The target is an HPr-rel-A system PqqD family protein from the Terrabacteria group, or possibly one domain of it.

Target sequence: MSLFQLVEHAVFDTTDGDGVLLDGLSGYYFHLNPVATRMLEAALCYPTLDEVVARLHDAIEADDATLRDGVSLLQAQLRVHHLLVNEKGTAIS

Starting minibinder sequence: SKRYLDILIIVAKRFIEYYERKGDEEQKREYRELLEKVKNIKDGGITEEDRIILQKRMEELIGEEEEGAEPQIKPPMSFEELVEKFAKFAKEL

Structure prediction before any mutation:
Amino acid sequence: MSLFQLVEHAVFDTTDGDGVLLDGLSGYYFHLNPVATRMLEAALCYPTLDEVVARLHDAIEADDATLRDGVSLLQAQLRVHHLLVNEKGTAIS
Amino acid sequence: SKRYLDILIIVAKRFIEYYERKGDEEQKREYRELLEKVKNIKDGGITEEDRIILQKRMEELIGEEEEGAEPQIKPPMSFEELVEKFAKFAKEL
């Protein structure tokens, strides 16, 4: 199970290099910058933050703390838009 | 530099694929119409100078990317609204 899981109605595409997310229920489109794209790619592929950060060192020049904060920020942004499955924390209620 | 028309075409196709998988023929038809609108703009013979102007107007709608290791997801925008605004900008040229 990956660190992040997108809701069924979200589609992530990187064909043009920069990532895009679309939401089939709302019809909304989201543009991701290169850092967000790399972080989401890794978070969809690896099960733990440690593994995601290890992968990101191949793509992004930043220290561990910066990468961890970035993945946490990306997670918060995706949760605000209701794009993650089984949102842990306070998304329900 | 990114081709905004190609990105819009990719996103439209992903919406169509999503709605086809869901069996939502009404939304599939609506997004096919949006796809054809974007293709007509691409095929309509706008000049390279006009394309540069159009790209800047679209970047203003989506927001400029910031440098650094911080992930960014641009504010959500309805794909229909984005296509309609893009079509309006192209007509003004």

Every structure and change in binding described here is a computed prediction, not a measurement.

We begin with Pro71→Met. This binder loop proline rests on the target's Val35, Ala36, Met39, Gly70, Leu73 and Leu74, and its backbone hydrogen-bonds to Gln77. Should the binder carry this substitution, its predicted affinity will fall sharply. No reliable pose emerges, so we can only infer that methionine upsets the loop's fit. The starting design remains the current lead.

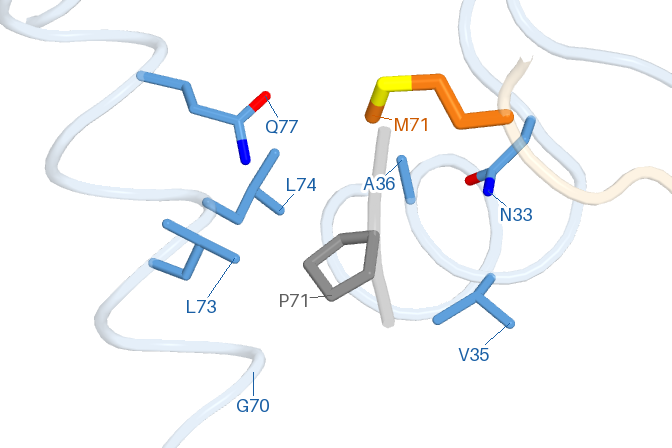
Pro71→Met is overlaid on the earlier pose near target Val35, Ala36 and Leu74, with the old side chain gray, the new one orange and target residues blue. The close-ups each come from a single predicted structure, whose polar contacts are dashed; the text counts only contacts that most of the models share.

In Phe15→Leu/Gln72→Gly, the first-helix phenylalanine lies against target Leu22 and Gly27, while the loop glutamine touches Asn33 and hydrogen-bonds to it through the backbone. The mutation severely compromises predicted affinity. Leucine reaches only Leu22, and glycine keeps the hydrogen bonds but loses the packing. Reduced surface contact or a floppier loop could be responsible.

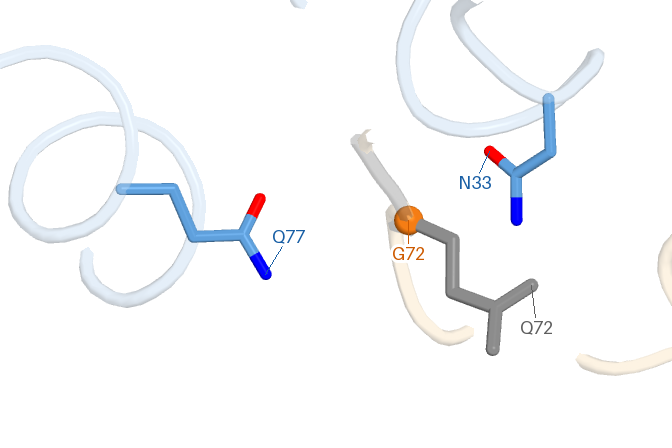
Gln72→Gly is shown with target Asn33 and Gln77.

Binder Met77, in the same long loop, forms a backbone hydrogen bond with target Tyr29. If you make Met77→Phe, predicted binding stays put. The bond survives, as suits a contact that needs no particular side chain, and the substitution is not kept.

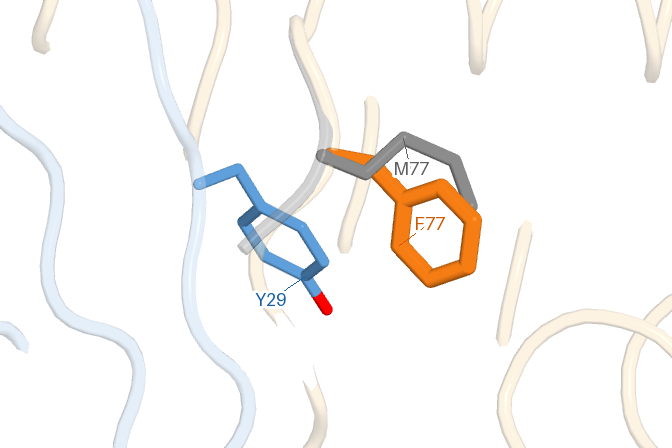
Met77→Phe is shown beside target Tyr29.

Glu65→Gln/Glu66→Asp alters two loop residues: Glu65 touches target Asn33 and sits near the like-charged Asp18, while Glu66 only grazes Asn33. This mutant's predicted binding is on par with that of the current lead, which stays. Both new residues merely brush the target, suggesting that the nearby like charge costs little.

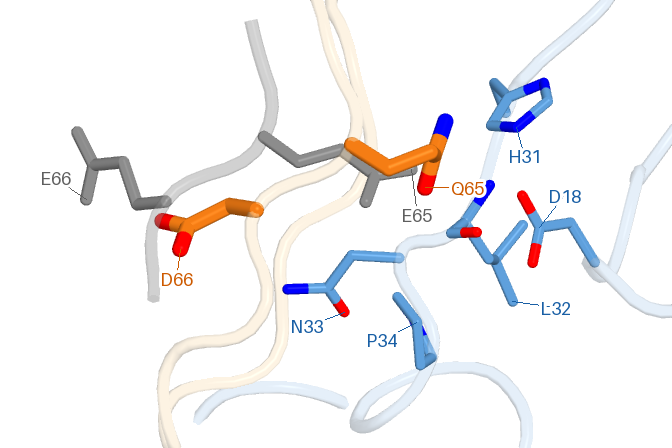
Glu65→Gln/Glu66→Asp is shown near target Asp18, Asn33 and Pro34.

Met77→Ile/Ser78→Pro changes the residue bonded to target Tyr29 and its neighbor, which leans on Tyr28, just before the binder's fourth helix. Following these substitutions, predicted binding is enhanced, and this mutant becomes the current lead. Both contacts persist. A β-branched residue and a proline restrict backbone motion, so together they may hold the loop in its bound shape.

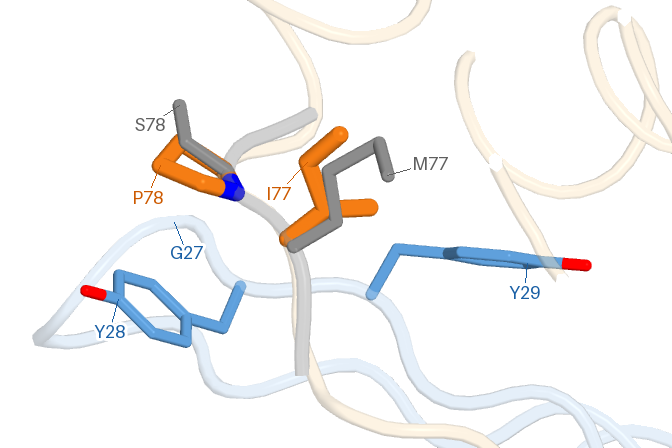
Met77→Ile/Ser78→Pro is shown along target Gly27, Tyr28 and Tyr29.

Consider Ile7→Asn/Gln72→Phe. First-helix Ile7 contacts target Asp16 and Tyr29, and Gln72 holds Asn33. With this pair, affinity is expected to fall, and the current lead stands. Asn7 hydrogen-bonds to Asp16 but leaves Tyr29, while Phe72 preserves the Asn33 contacts. Lost nonpolar packing may outweigh the new bond, though neither substitution is isolated.

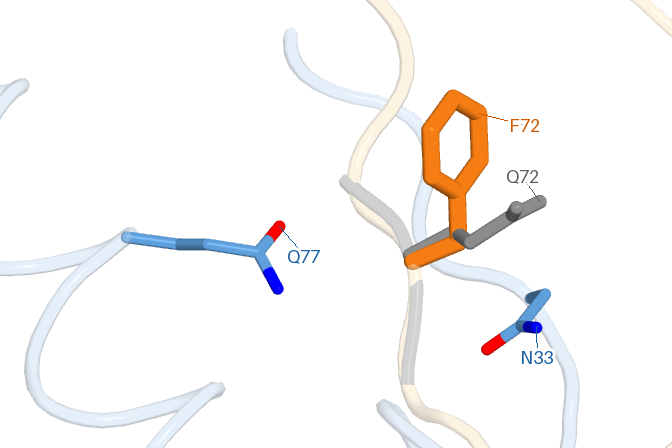
Gln72→Phe is shown with target Asn33 and Gln77.

Glu65→Gln/Gln72→Phe replaces the same glutamine along with Glu65, which now hydrogen-bonds to target His31. The mutation greatly compromises predicted affinity. Gln65 has no lasting contact, and Phe72 moves onto the target patch running from Val35 to Leu74, where binder Pro71 loses its contact with Val35. Since Gln65 was tolerated earlier, a loop rearranged around the aromatic ring is the likelier cause.

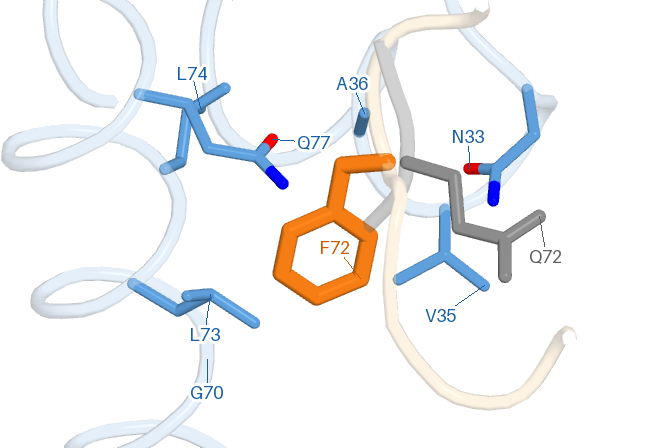
Gln72→Phe is shown with target Asn33, Val35, Ala36, Leu73 and Leu74.

Lys85, in the binder's fourth helix, has no steady contact with the target. Make Lys85→Met, and predicted binding holds level. Methionine also stays clear of the target, which probably explains the indifference, and it is not carried forward.

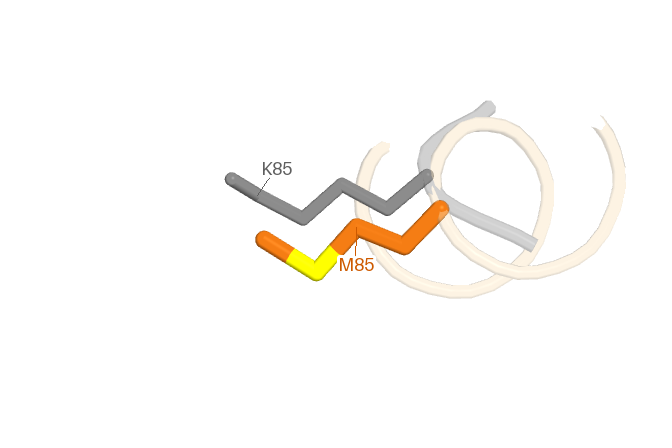
Lys85→Met is shown with no target residue close enough to draw.

Leu61, in the binder's third helix, likewise makes no lasting target contact. The Leu61→Val mutant's predicted binding is stronger than that of the current lead, which it replaces. Valine does not engage the target either, but binder Ile62 gains packing on target His31, and Ile77 on Tyr29. The smaller side chain may let its surroundings settle, an indirect effect.

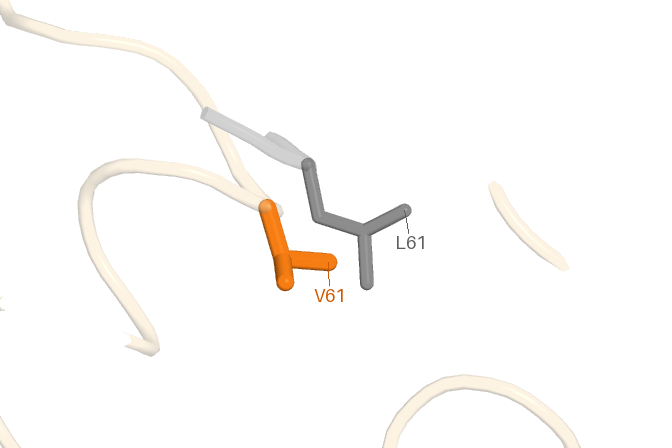
Leu61→Val is shown with no target residue in drawing range.

Ile7→Asn/Ile10→Leu changes two first-helix residues that touch target Tyr29 and Thr15, respectively. Following these substitutions, predicted binding is greatly reduced. Asn7 trades packing on Tyr29 for a hydrogen bond, Leu10 reaches Thr15 and Asp16, and binder Ile77 loses its packing on Tyr29. Both Asn7 mutants fare poorly, hinting that Tyr29 prefers a nonpolar neighbor here, though each has a second change.

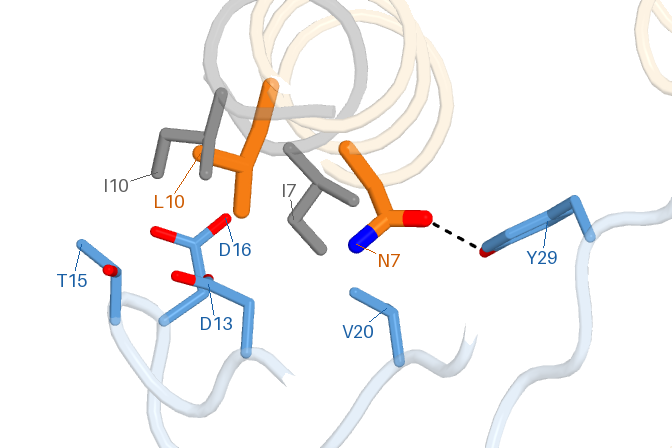
Ile7→Asn/Ile10→Leu is shown with target Thr15, Asp16 and Tyr29.

In Arg3→Gln/Val11→Ala, the binder's arginine has no steady target partner, while its first-helix valine sits on target Val20 and Tyr29. Should the binder carry both, its predicted affinity will rise, making this the current lead. Gln3 remains free, Ala11 contacts Leu22 and Tyr29, and binder Tyr18 gains the target's Val11. A smaller residue may seat the helix better, but Gln3 could also contribute.

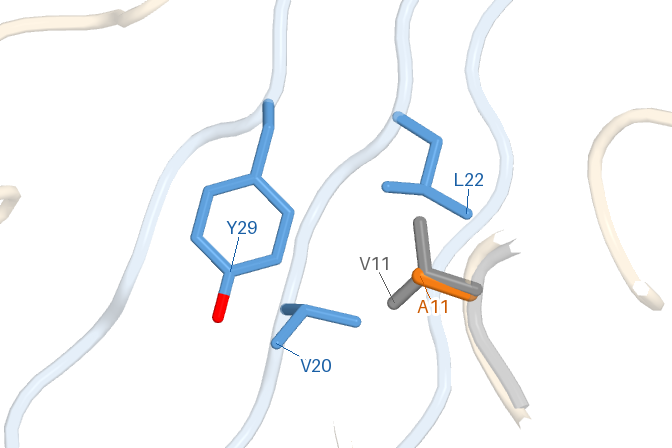
Val11→Ala is shown with target Val20, Leu22 and Tyr29.

Ala69→Gln/Pro71→Lys replaces a loop alanine that skims target Val35, Met39, Ala62 and Thr66, and the proline covering the nonpolar patch. The mutation spares predicted affinity and is not adopted. Gln69 loses contact, and Lys71 leaves the patch, its backbone bonding to Asn33. Binder Gln72 gains contacts with target Ala36 and Gly70, so a shifted loop may compensate. Proline is thus replaceable in this setting, though the contacts do not explain why methionine fared so differently.

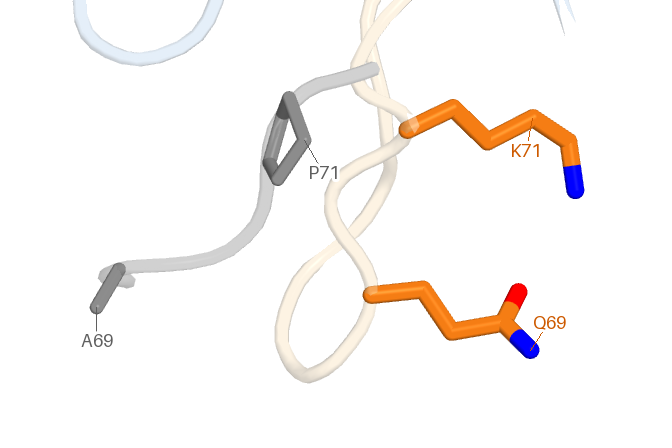
Ala69→Gln/Pro71→Lys is shown with the old binder overlaid on the new pose and no target residue close enough to draw.

Phe15→Val/Tyr18→Arg removes two first-helix rings, one on target Leu22 and Gly27, the other on His9, Val11 and Gly24. If you make this pair, predicted binding goes down steeply. Val15 has no stable contact, Arg18 bonds to the backbone of target Ser26, and binder Ala11 loses both its partners. The helix apparently shifts without its broad aromatic surfaces.

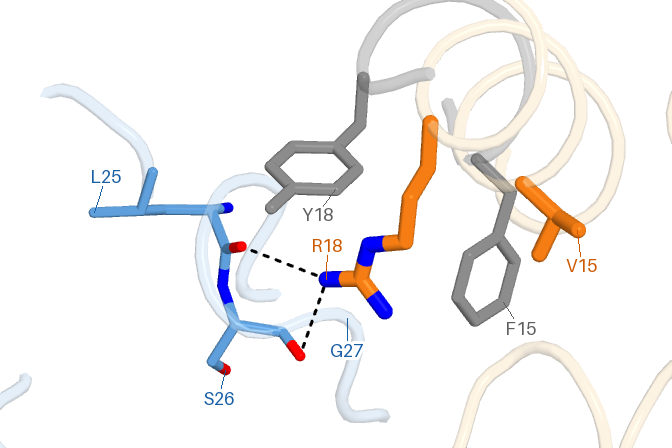
Phe15→Val/Tyr18→Arg is shown near target Leu25, Ser26 and Gly27, with the old binder overlaid on the new pose.

Glu65→Asp shortens the binder's acidic side chain beside target Asp18 and Asn33. This mutant's predicted binding matches that of the current lead, which stays. Aspartate keeps both the Asn33 contact and the nearby like charge, so little seems to change.

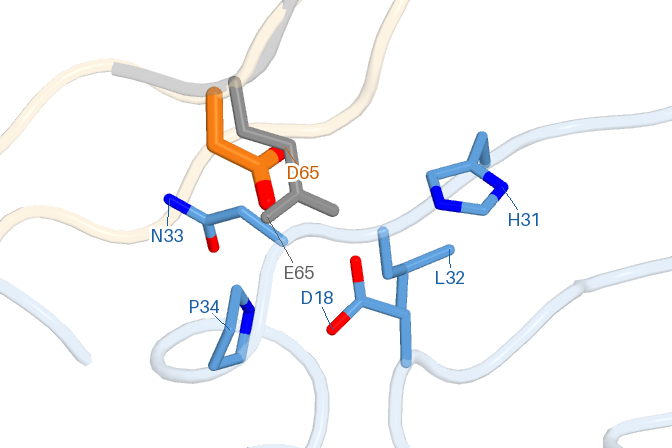
Glu65→Asp is shown near target Asp18, His31 and Asn33.

In Phe15→Arg/Leu82→Trp, the phenylalanine covers target Leu22 and Gly27, and the fourth-helix leucine rests on Tyr29. Following these substitutions, predicted binding is drastically reduced, with no trustworthy pose. A charge on a nonpolar surface, crowding by tryptophan, or both could be responsible.

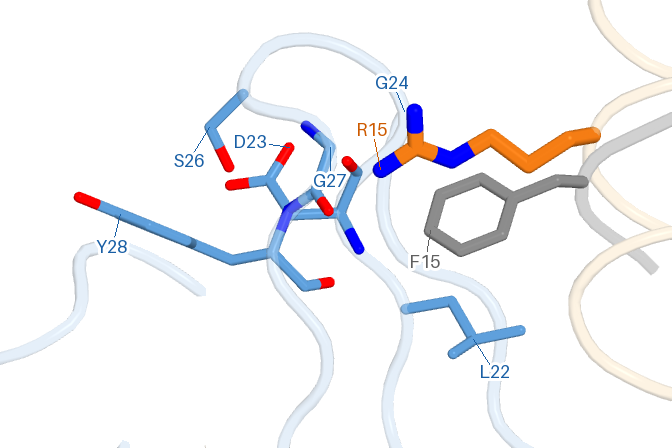
Phe15→Arg is overlaid on the earlier pose near target Leu22, Gly24 and Gly27.

Glu65→Ser removes the binder's charge near target Asp18, at the position touching Asn33. With this substitution, predicted affinity holds steady, and the current lead is retained. Serine hydrogen-bonds to Asp18, but a bond at the interface's edge may do little more than replace one to water.

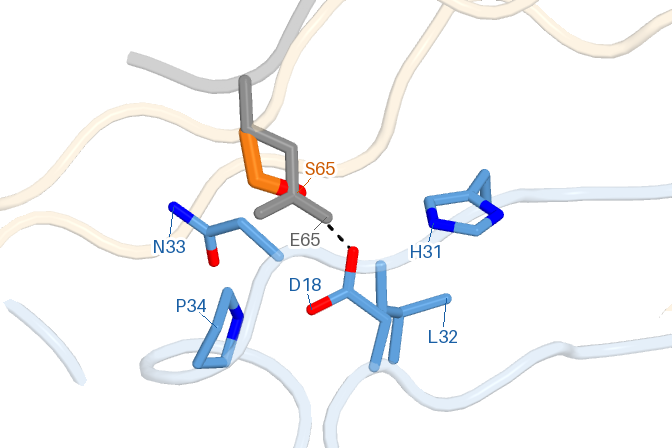
Glu65→Ser is shown near target Asp18, His31 and Asn33.

The best design overall carries Arg3→Gln/Val11→Ala/Leu61→Val/Met77→Ile/Ser78→Pro. It is predicted to bind far better than the starting design, with a confidently modelled interface.

Final sequence: SKQYLDILIIAAKRFIEYYERKGDEEQKREYRELLEKVKNIKDGGITEEDRIILQKRMEEVIGEEEEGAEPQIKPPIPFEELVEKFAKFAKEL

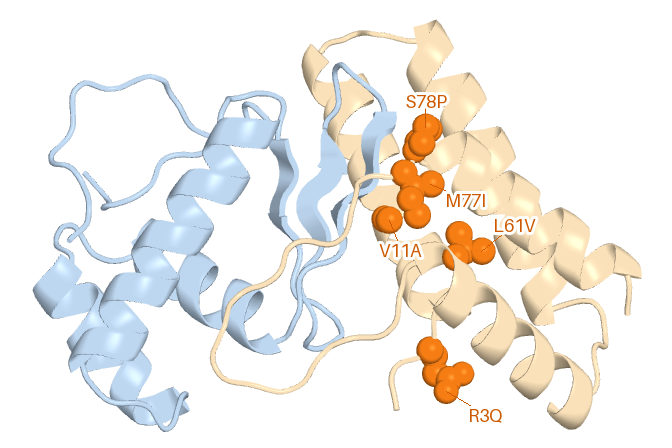
The final complex is shown with the target pale blue, the binder pale orange and the side chains that differ from the start as orange spheres.

The predictions favor a binder that grips this target with a helix and an extended loop. On the helix, they favor nonpolar Ile7 and small Ala11 against target Tyr29, and aromatic Phe15 and Tyr18 over the surface around Leu22, Gly24 and Gly27. Binder Lys2, Arg14 and Lys22 supply salt bridges to target Asp18, Asp13 and Glu8, though their worth is untested.

In the loop, the favored design runs backbone hydrogen bonds from binder residues 72, 74, 77 and 79 to target Asn33, His31, Tyr29 and Gly27. Pro71 and Ile73 cover the nonpolar surface around target Leu74, and the Ile77 and Pro78 pair probably stiffens the chain. Val61 appears to help from behind the interface, while positions 65 and 85 tolerate the changes tried.

The predictions disfavor methionine at binder position 71. They also disfavor, on evidence from paired substitutions only, replacing Phe15, putting asparagine at 7, arginine at 18 or tryptophan at 82, and exchanging Gln72 for glycine or phenylalanine.